The target is a bacterial DUF3806 domain-containing protein.

Target sequence: MPVVFRTPFFQPIDGEDRETNPGVYGKALARWLVEALAARGVTVHGVIPEDFGWVVMVSREPCLLWYGCGNVEGSTDTWTIFPVAEPSVLQRLFHRVDVATEAGRLEAHLRALVPGIPQVADIAWS

Starting binder sequence: MKTFAERSIEAVERKPGPKNRKRGDELVAFVREHGRDIEAVQREFAEYGRKYGRTFIFLAHQVNRLAAQAQ

Here is the predicted structure of the unmutated complex.
């Protein structure tokens, strides 16, 4: 379940949108999330540029677990984070129950962390 | 004031990568044809998110947010 929020705290980093696309940001948010997750005992295994922003990679095996981070509608003050939990190839042979549990854990971390973002406002969970 | 369809098209066009251009063009075409049916657009974007992943998951979330704002 994605979250959208507004804050001036995260700013475009010079040159980052050459790694993503022009006007596509989220590196500062992703870096903040790495540290916030670490404080909750969650180790991040990569921060990867994408067309929409940045991926904070939590796990590749046995489940693919990551957070997507990006700006909304070209804004530099409105941001989104969305959790993704997908089965590995082997996990596709098993039931999706484990994936749903992992998705719930990813969301629980966001619910704990997002209110603590400096100067955050207009938090909307969808 | 931009419509749901216009904002959905802009969302797709803001995130084009070379390898995703075909799928992005398909979504834009879908919205141009079916953009008055918000639920149909939401379903199509969700299917692309499920099928193609990453950028299309993001786009599905954006379309859902835009749909909620339009209603």
């Amino acid at each position: 379940m994605p979250v959208v929020f507004r804050t001036p705290f995260f700013q475009p980093i010079d040159g980052e949108d050459r790694e993503t696309n022009p006007g596509v940001y989220g590196k500062a948010l992703a870096r903040w999330l790495v540290e916030a997750l670490a404080a909750r005992g969650v180790t991040v295994h990569g921060v990867i540029p994408e067309d929409f922003g940045w991926v904070v990679m939590v796990s590749r095996e046995p489940c693919l677990l990551w957070y997507g981070c990006g700006n909304v509608e070209g804004s530099t003050d409105t941001w989104t984070i969305f959790p993704v939990a997908e089965p590995s190839v082997l996990q596709r042979l098993f039931h999706r129950v484990d994936v749903a549990t992992e998705a719930g854990r990813l969301e629980a971390h966001l619910r704990a962390l997002v209110p603590g973002i400096p100067q955050v406002a207009d938090i909307a969970w969808s | 004031m931009k419509t749901f369809a216009e904002r959905s098209i802009e969302a797709v066009e803001r995130k084009p990568g070379p390898k995703n251009r075909k799928r992005g063009d398909e979504l834009v075409a879908f919205v141009r044809e079916h953009g008055r049916d918000i639920e149909a657009v939401q379903r199509e974007f969700a299917e692309y998110g499920r099928k193609y992943g990453r950028t299309f998951i993001f786009l599905a979330h954006q379309v859902n947010r835009l749909a909620a704002q339009a209603q």

All structures and binding outcomes here are computed, not measured.

What happens when the binder takes Arg54Ile and Phe58Ile together, both in helix 4?

Prediction: The variant scores far below the starting design, which remains the running best. Arg54 formed a salt bridge with target Glu50 and lay against target Trp66, while Phe58 nestled against target Phe52, Thr80 and Phe82. The variant cannot be placed reliably, so its contacts are unknown, and neither swap alone can be blamed.

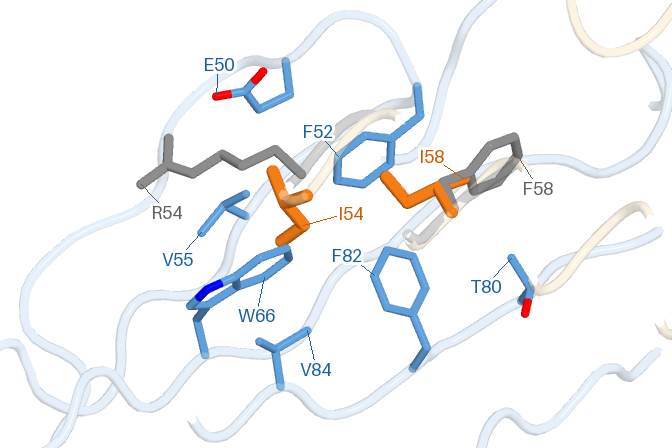
Arg54Ile and Phe58Ile are laid onto the earlier pose, with old side chains gray, new ones orange and target residues, including Glu50, Phe52, Trp66 and Phe82, blue. These views use one predicted model apiece and draw its polar contacts as dashes; the discussion ignores those that don't recur across predictions.

How does His61Tyr, in helix 4, fare?

Prediction: Modelled binding is essentially unchanged, and His61 stays. Both rings touch target Pro2 and Phe82, so tyrosine seems to add little.

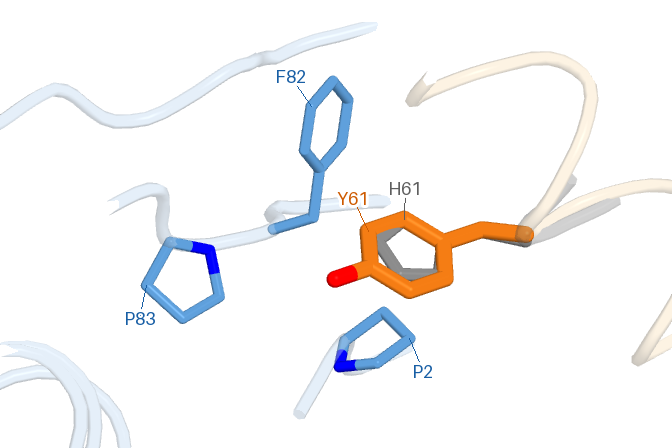
His61Tyr is shown with target Pro2, Phe82 and Pro83.

What does Arg65Tyr do, further along helix 4?

Prediction: Computed binding is improved, and this variant becomes the running best. Arginine's salt bridge to target Glu73 gives way to tyrosine packing against target Val4 and Val72, and binder Gln62 now also reaches that Val72. Covering these nonpolar side chains is probably worth more than the charge pair.

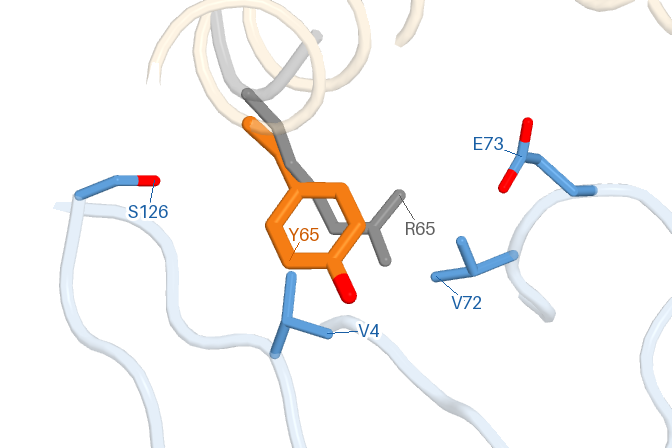
Arg65Tyr is shown with target Val4, Val72 and Glu73.

What follows from Gly17Arg, in the loop after helix 1?

Prediction: The variant scores about level with the running best, so Gly17 stays. Glycine's backbone hydrogen-bonded to target Asp51. Arginine instead bonds to the backbone of target Glu19 and rests against target Glu50 and Asp51, apparently an even trade.

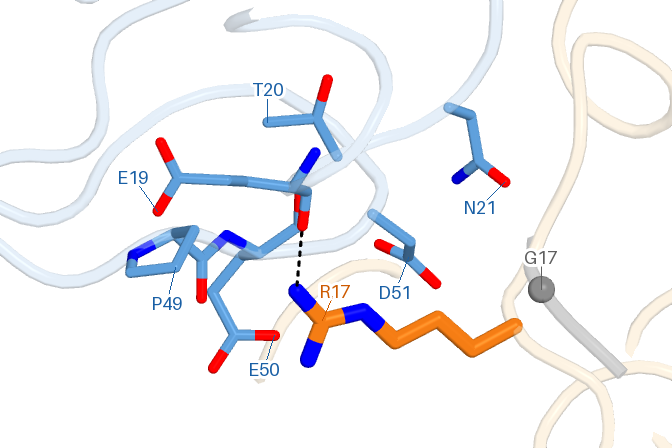
Gly17Arg appears with target Glu19, Glu50 and Asp51.

How does the binder respond to Arg14Tyr in helix 1 with Tyr65Ser in helix 4?

Prediction: Expected affinity is much lower, and both swaps are dropped. Arg14 lay against target Glu73 and Gly74, and Tyr65 against target Val4 and Val72. No dependable bound structure emerges. Serine is probably too small to cover the valines, but its effect cannot be separated from that of Arg14Tyr.

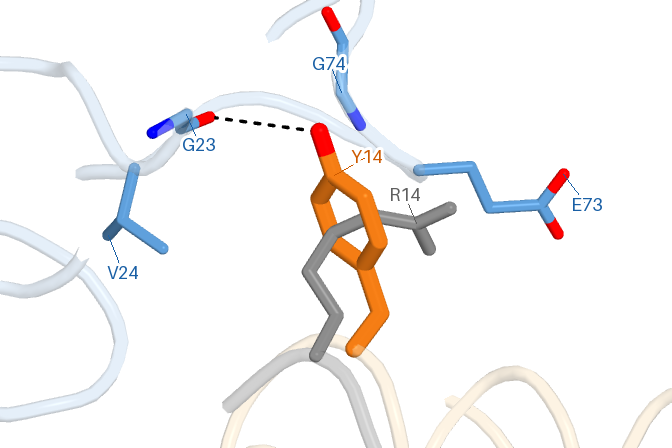
Arg14Tyr is shown with target Val24, Glu73 and Gly74.

What is the effect of Ile57Phe, in helix 4?

Prediction: Modelled binding is sharply reduced, so Ile57 stays. Isoleucine sat against target Phe82 and Val84. Phenylalanine keeps the valine contact but meets target Glu86 in place of Phe82, suggesting that the larger ring fits this nonpolar spot poorly.

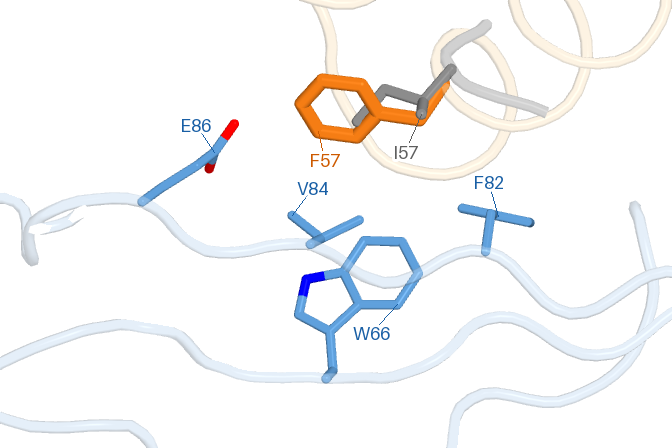
Ile57Phe appears with target Trp66, Phe82, Val84 and Glu86.

How does His61Tyr fare now that the binder carries Tyr65?

Prediction: Again computed binding is about unchanged, and His61 stays. Either ring still meets target Pro2 and Phe82, so the tyrosine a helical turn away does not seem to alter this position's needs.

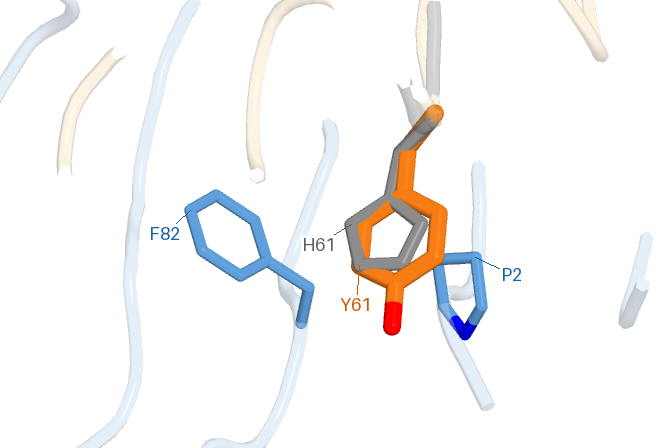
His61Tyr is drawn beside target Pro2 and Phe82.

What comes of pairing Lys15Asn in helix 1 with Arg54Pro in helix 4?

Prediction: The pair scores above the running best, and both swaps are carried forward. Lys15 hydrogen-bonded to target Asn21 and Phe52 and packed against target Val24 and Phe52; Asn15 keeps only the Phe52 packing. Pro54 still touches target Trp66 but gives up the salt bridge to target Glu50. Binder Leu66 gains contact with target Glu73. These changes, mostly losses, do not explain the gain, and neither swap can take sole credit.

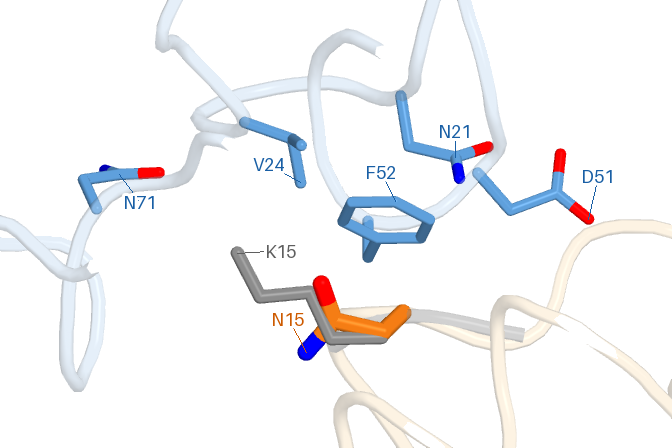
Lys15Asn is shown with target Asn21, Val24 and Phe52.

What does Ser8Val do in helix 1?

Prediction: Expected affinity stays about the same, and Ser8 is retained. Neither side chain makes lasting contact with the target. Binder Leu66 leaves target Glu73, apparently at little cost.

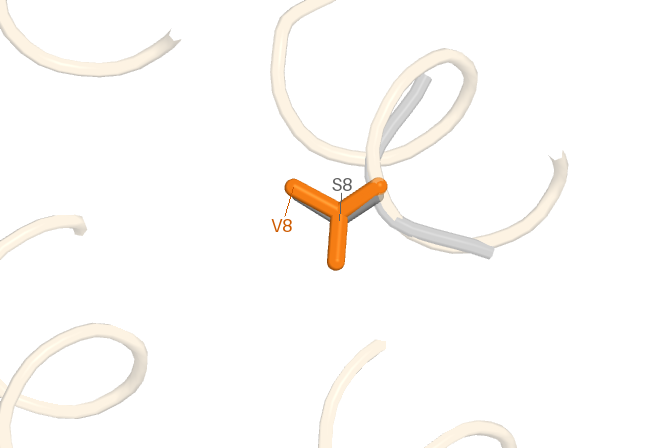
Ser8Val is shown with no target residue near enough to draw.

What happens when Pro54Arg restores the original residue in helix 4?

Prediction: The variant roughly ties with the running best, which keeps Pro54. Arginine regains the salt bridge to target Glu50 but lacks proline's contact with target Trp66. The tie suggests that the earlier paired gain owed more to Lys15Asn.

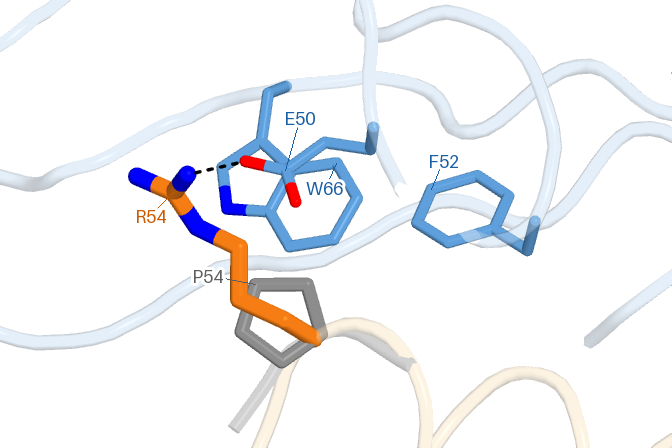
Pro54Arg appears with target Glu50, Phe52 and Trp66.

How does Phe58Ser, in helix 4, turn out?

Prediction: Computed affinity is far lower, so Phe58 stays. Serine still touches target Phe52 and Phe82 but no longer target Thr80, and binder Leu66 parts from target Glu73. New contacts, from binder Pro54 to target Phe52 and binder Thr55 to target Asp51, do not compensate. A small polar group probably cannot fill the space beside the target's aromatic rings.

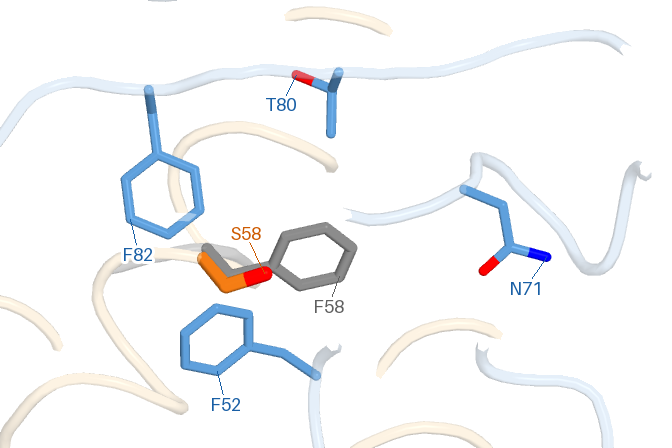
Phe58Ser is shown with target Phe52, Thr80 and Phe82.

What about Asn15Asp in helix 1 together with Ile57Pro in helix 4?

Prediction: Modelled binding is greatly reduced, and neither swap is kept. Asp15 retains contact with target Phe52 and adds a backbone hydrogen bond to target Asn21. Pro57 loses target Val84 and only grazes target Phe82, while binder Leu66 loses target Glu73. Proline may distort the helix, and aspartate may be repelled by nearby target Asp51; either could contribute.

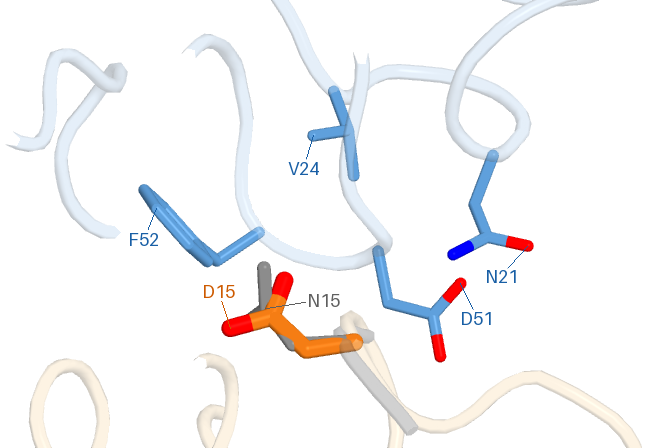
Asn15Asp appears with target Asn21, Asp51 and Phe52.

Where does the loop swap Lys19Ile land?

Prediction: It scores about even with the running best, and Lys19 stays. Neither residue holds a steady contact with the target here, which probably explains the tie.

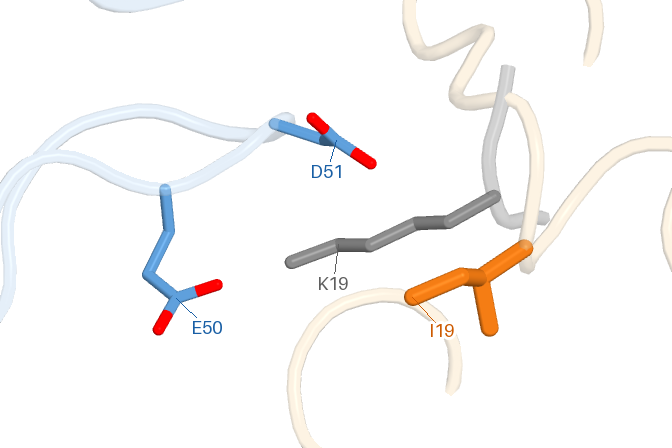
Lys19Ile is drawn with target Glu50 and Asp51.

What does Pro16Thr do in the same loop?

Prediction: Expected affinity is higher, making this variant the running best. Proline only brushed target Asp51, and threonine only brushes target Asn21 and Asp51. Elsewhere, binder Arg14 gains a backbone hydrogen bond to target Asn21 and packing against target Val24, binder Pro54 reaches target Glu50, and binder Leu66 leaves target Glu73. Removing proline's rigid ring may let the neighbouring backbone settle against the target.

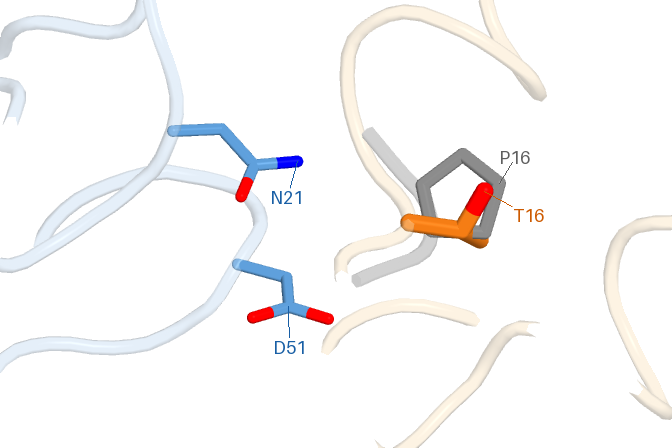
Pro16Thr is shown with target Asn21 and Asp51.

How do Phe58Ser and His61Met fare together in helix 4?

Prediction: They score far below the running best and are dropped. Ser58 again loses target Thr80, while Met61 keeps target Pro2 but trades target Phe82 for Thr80. Binder Thr55 also loses target Phe52, and binder Ile57 loses target Trp66 and Val84. Phe58Ser was very costly alone and may account for the drop, leaving methionine's effect unknown.

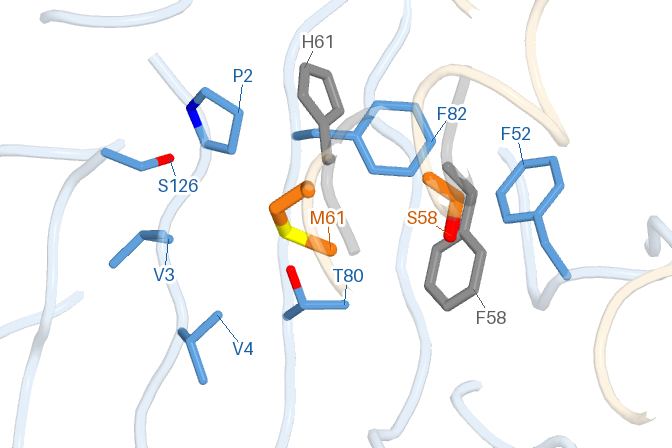
Phe58Ser and His61Met appear with target Pro2, Phe52, Thr80 and Phe82.

What results from Glu13Pro in helix 1 with Lys19Glu in the loop?

Prediction: Computed binding is strongly reduced, and neither swap is kept. Glu13 had no lasting contact, whereas Pro13 touches target Asp51. In the running best, Lys19 now forms a salt bridge with target Glu50, which Glu19 loses. Binder Asn15 and Thr16 gain hydrogen bonds to target Asn21 and Asp51 respectively, but binder Arg14 loses target Asn21, Val24 and Glu73. A disturbed helix, charge repulsion or both may be responsible.

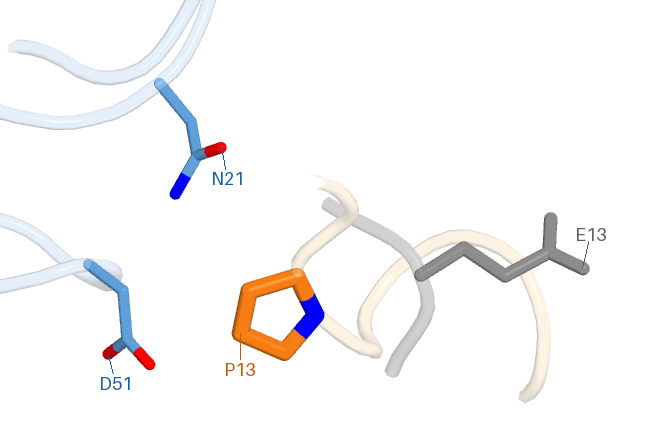
Glu13Pro is shown with target Asn21 and Asp51, the old binder laid onto the new pose.

How does Pro54Val, in helix 4, compare?

Prediction: Modelled binding is essentially unchanged, so Pro54 stays. Valine keeps the contacts with target Glu50 and Phe52, although both it and binder Ile57 lose target Trp66. That contact appears dispensable here.

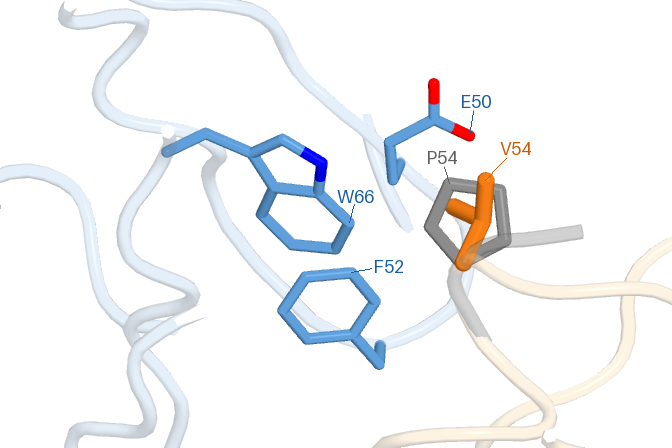
Pro54Val appears with target Glu50, Phe52 and Trp66.

The overall best design carries Lys15Asn, Pro16Thr, Arg54Pro and Arg65Tyr. It scores far above the start, and its interface is confidently predicted.

Final binder sequence: MKTFAERSIEAVERNTGPKNRKRGDELVAFVREHGRDIEAVQREFAEYGRKYGPTFIFLAHQVNYLAAQAQ

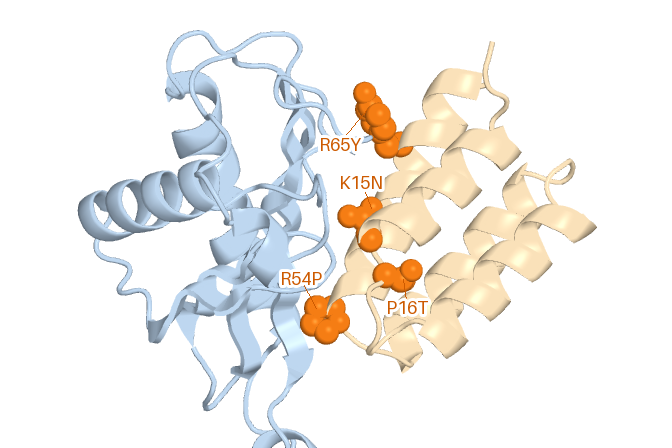
The whole final complex shows the target in pale blue, the binder in pale orange and the side chains that differ from the start as orange spheres.

The predictions favor a binder whose helix 4 covers the target's nonpolar surface. That means a large ring at binder position 58 against target Phe52, Thr80 and Phe82, isoleucine at 57 against target Phe82 and Val84, and tyrosine rather than arginine at 65 over target Val4 and Val72. Binder position 61 accepts histidine or tyrosine, and 54 accepts proline, arginine or valine.

Around the end of helix 1, they favor asparagine over lysine at binder position 15 and threonine over proline at 16, with binder Arg14 against target Val24 and Glu73 and the loop hydrogen-bonding to target Asp51. They disfavor serine at binder position 58 and phenylalanine at 57. Less certainly, since the evidence comes from paired swaps, they also argue against proline at 13 or 57 and acidic side chains at 15 or 19, near target Glu50 and Asp51.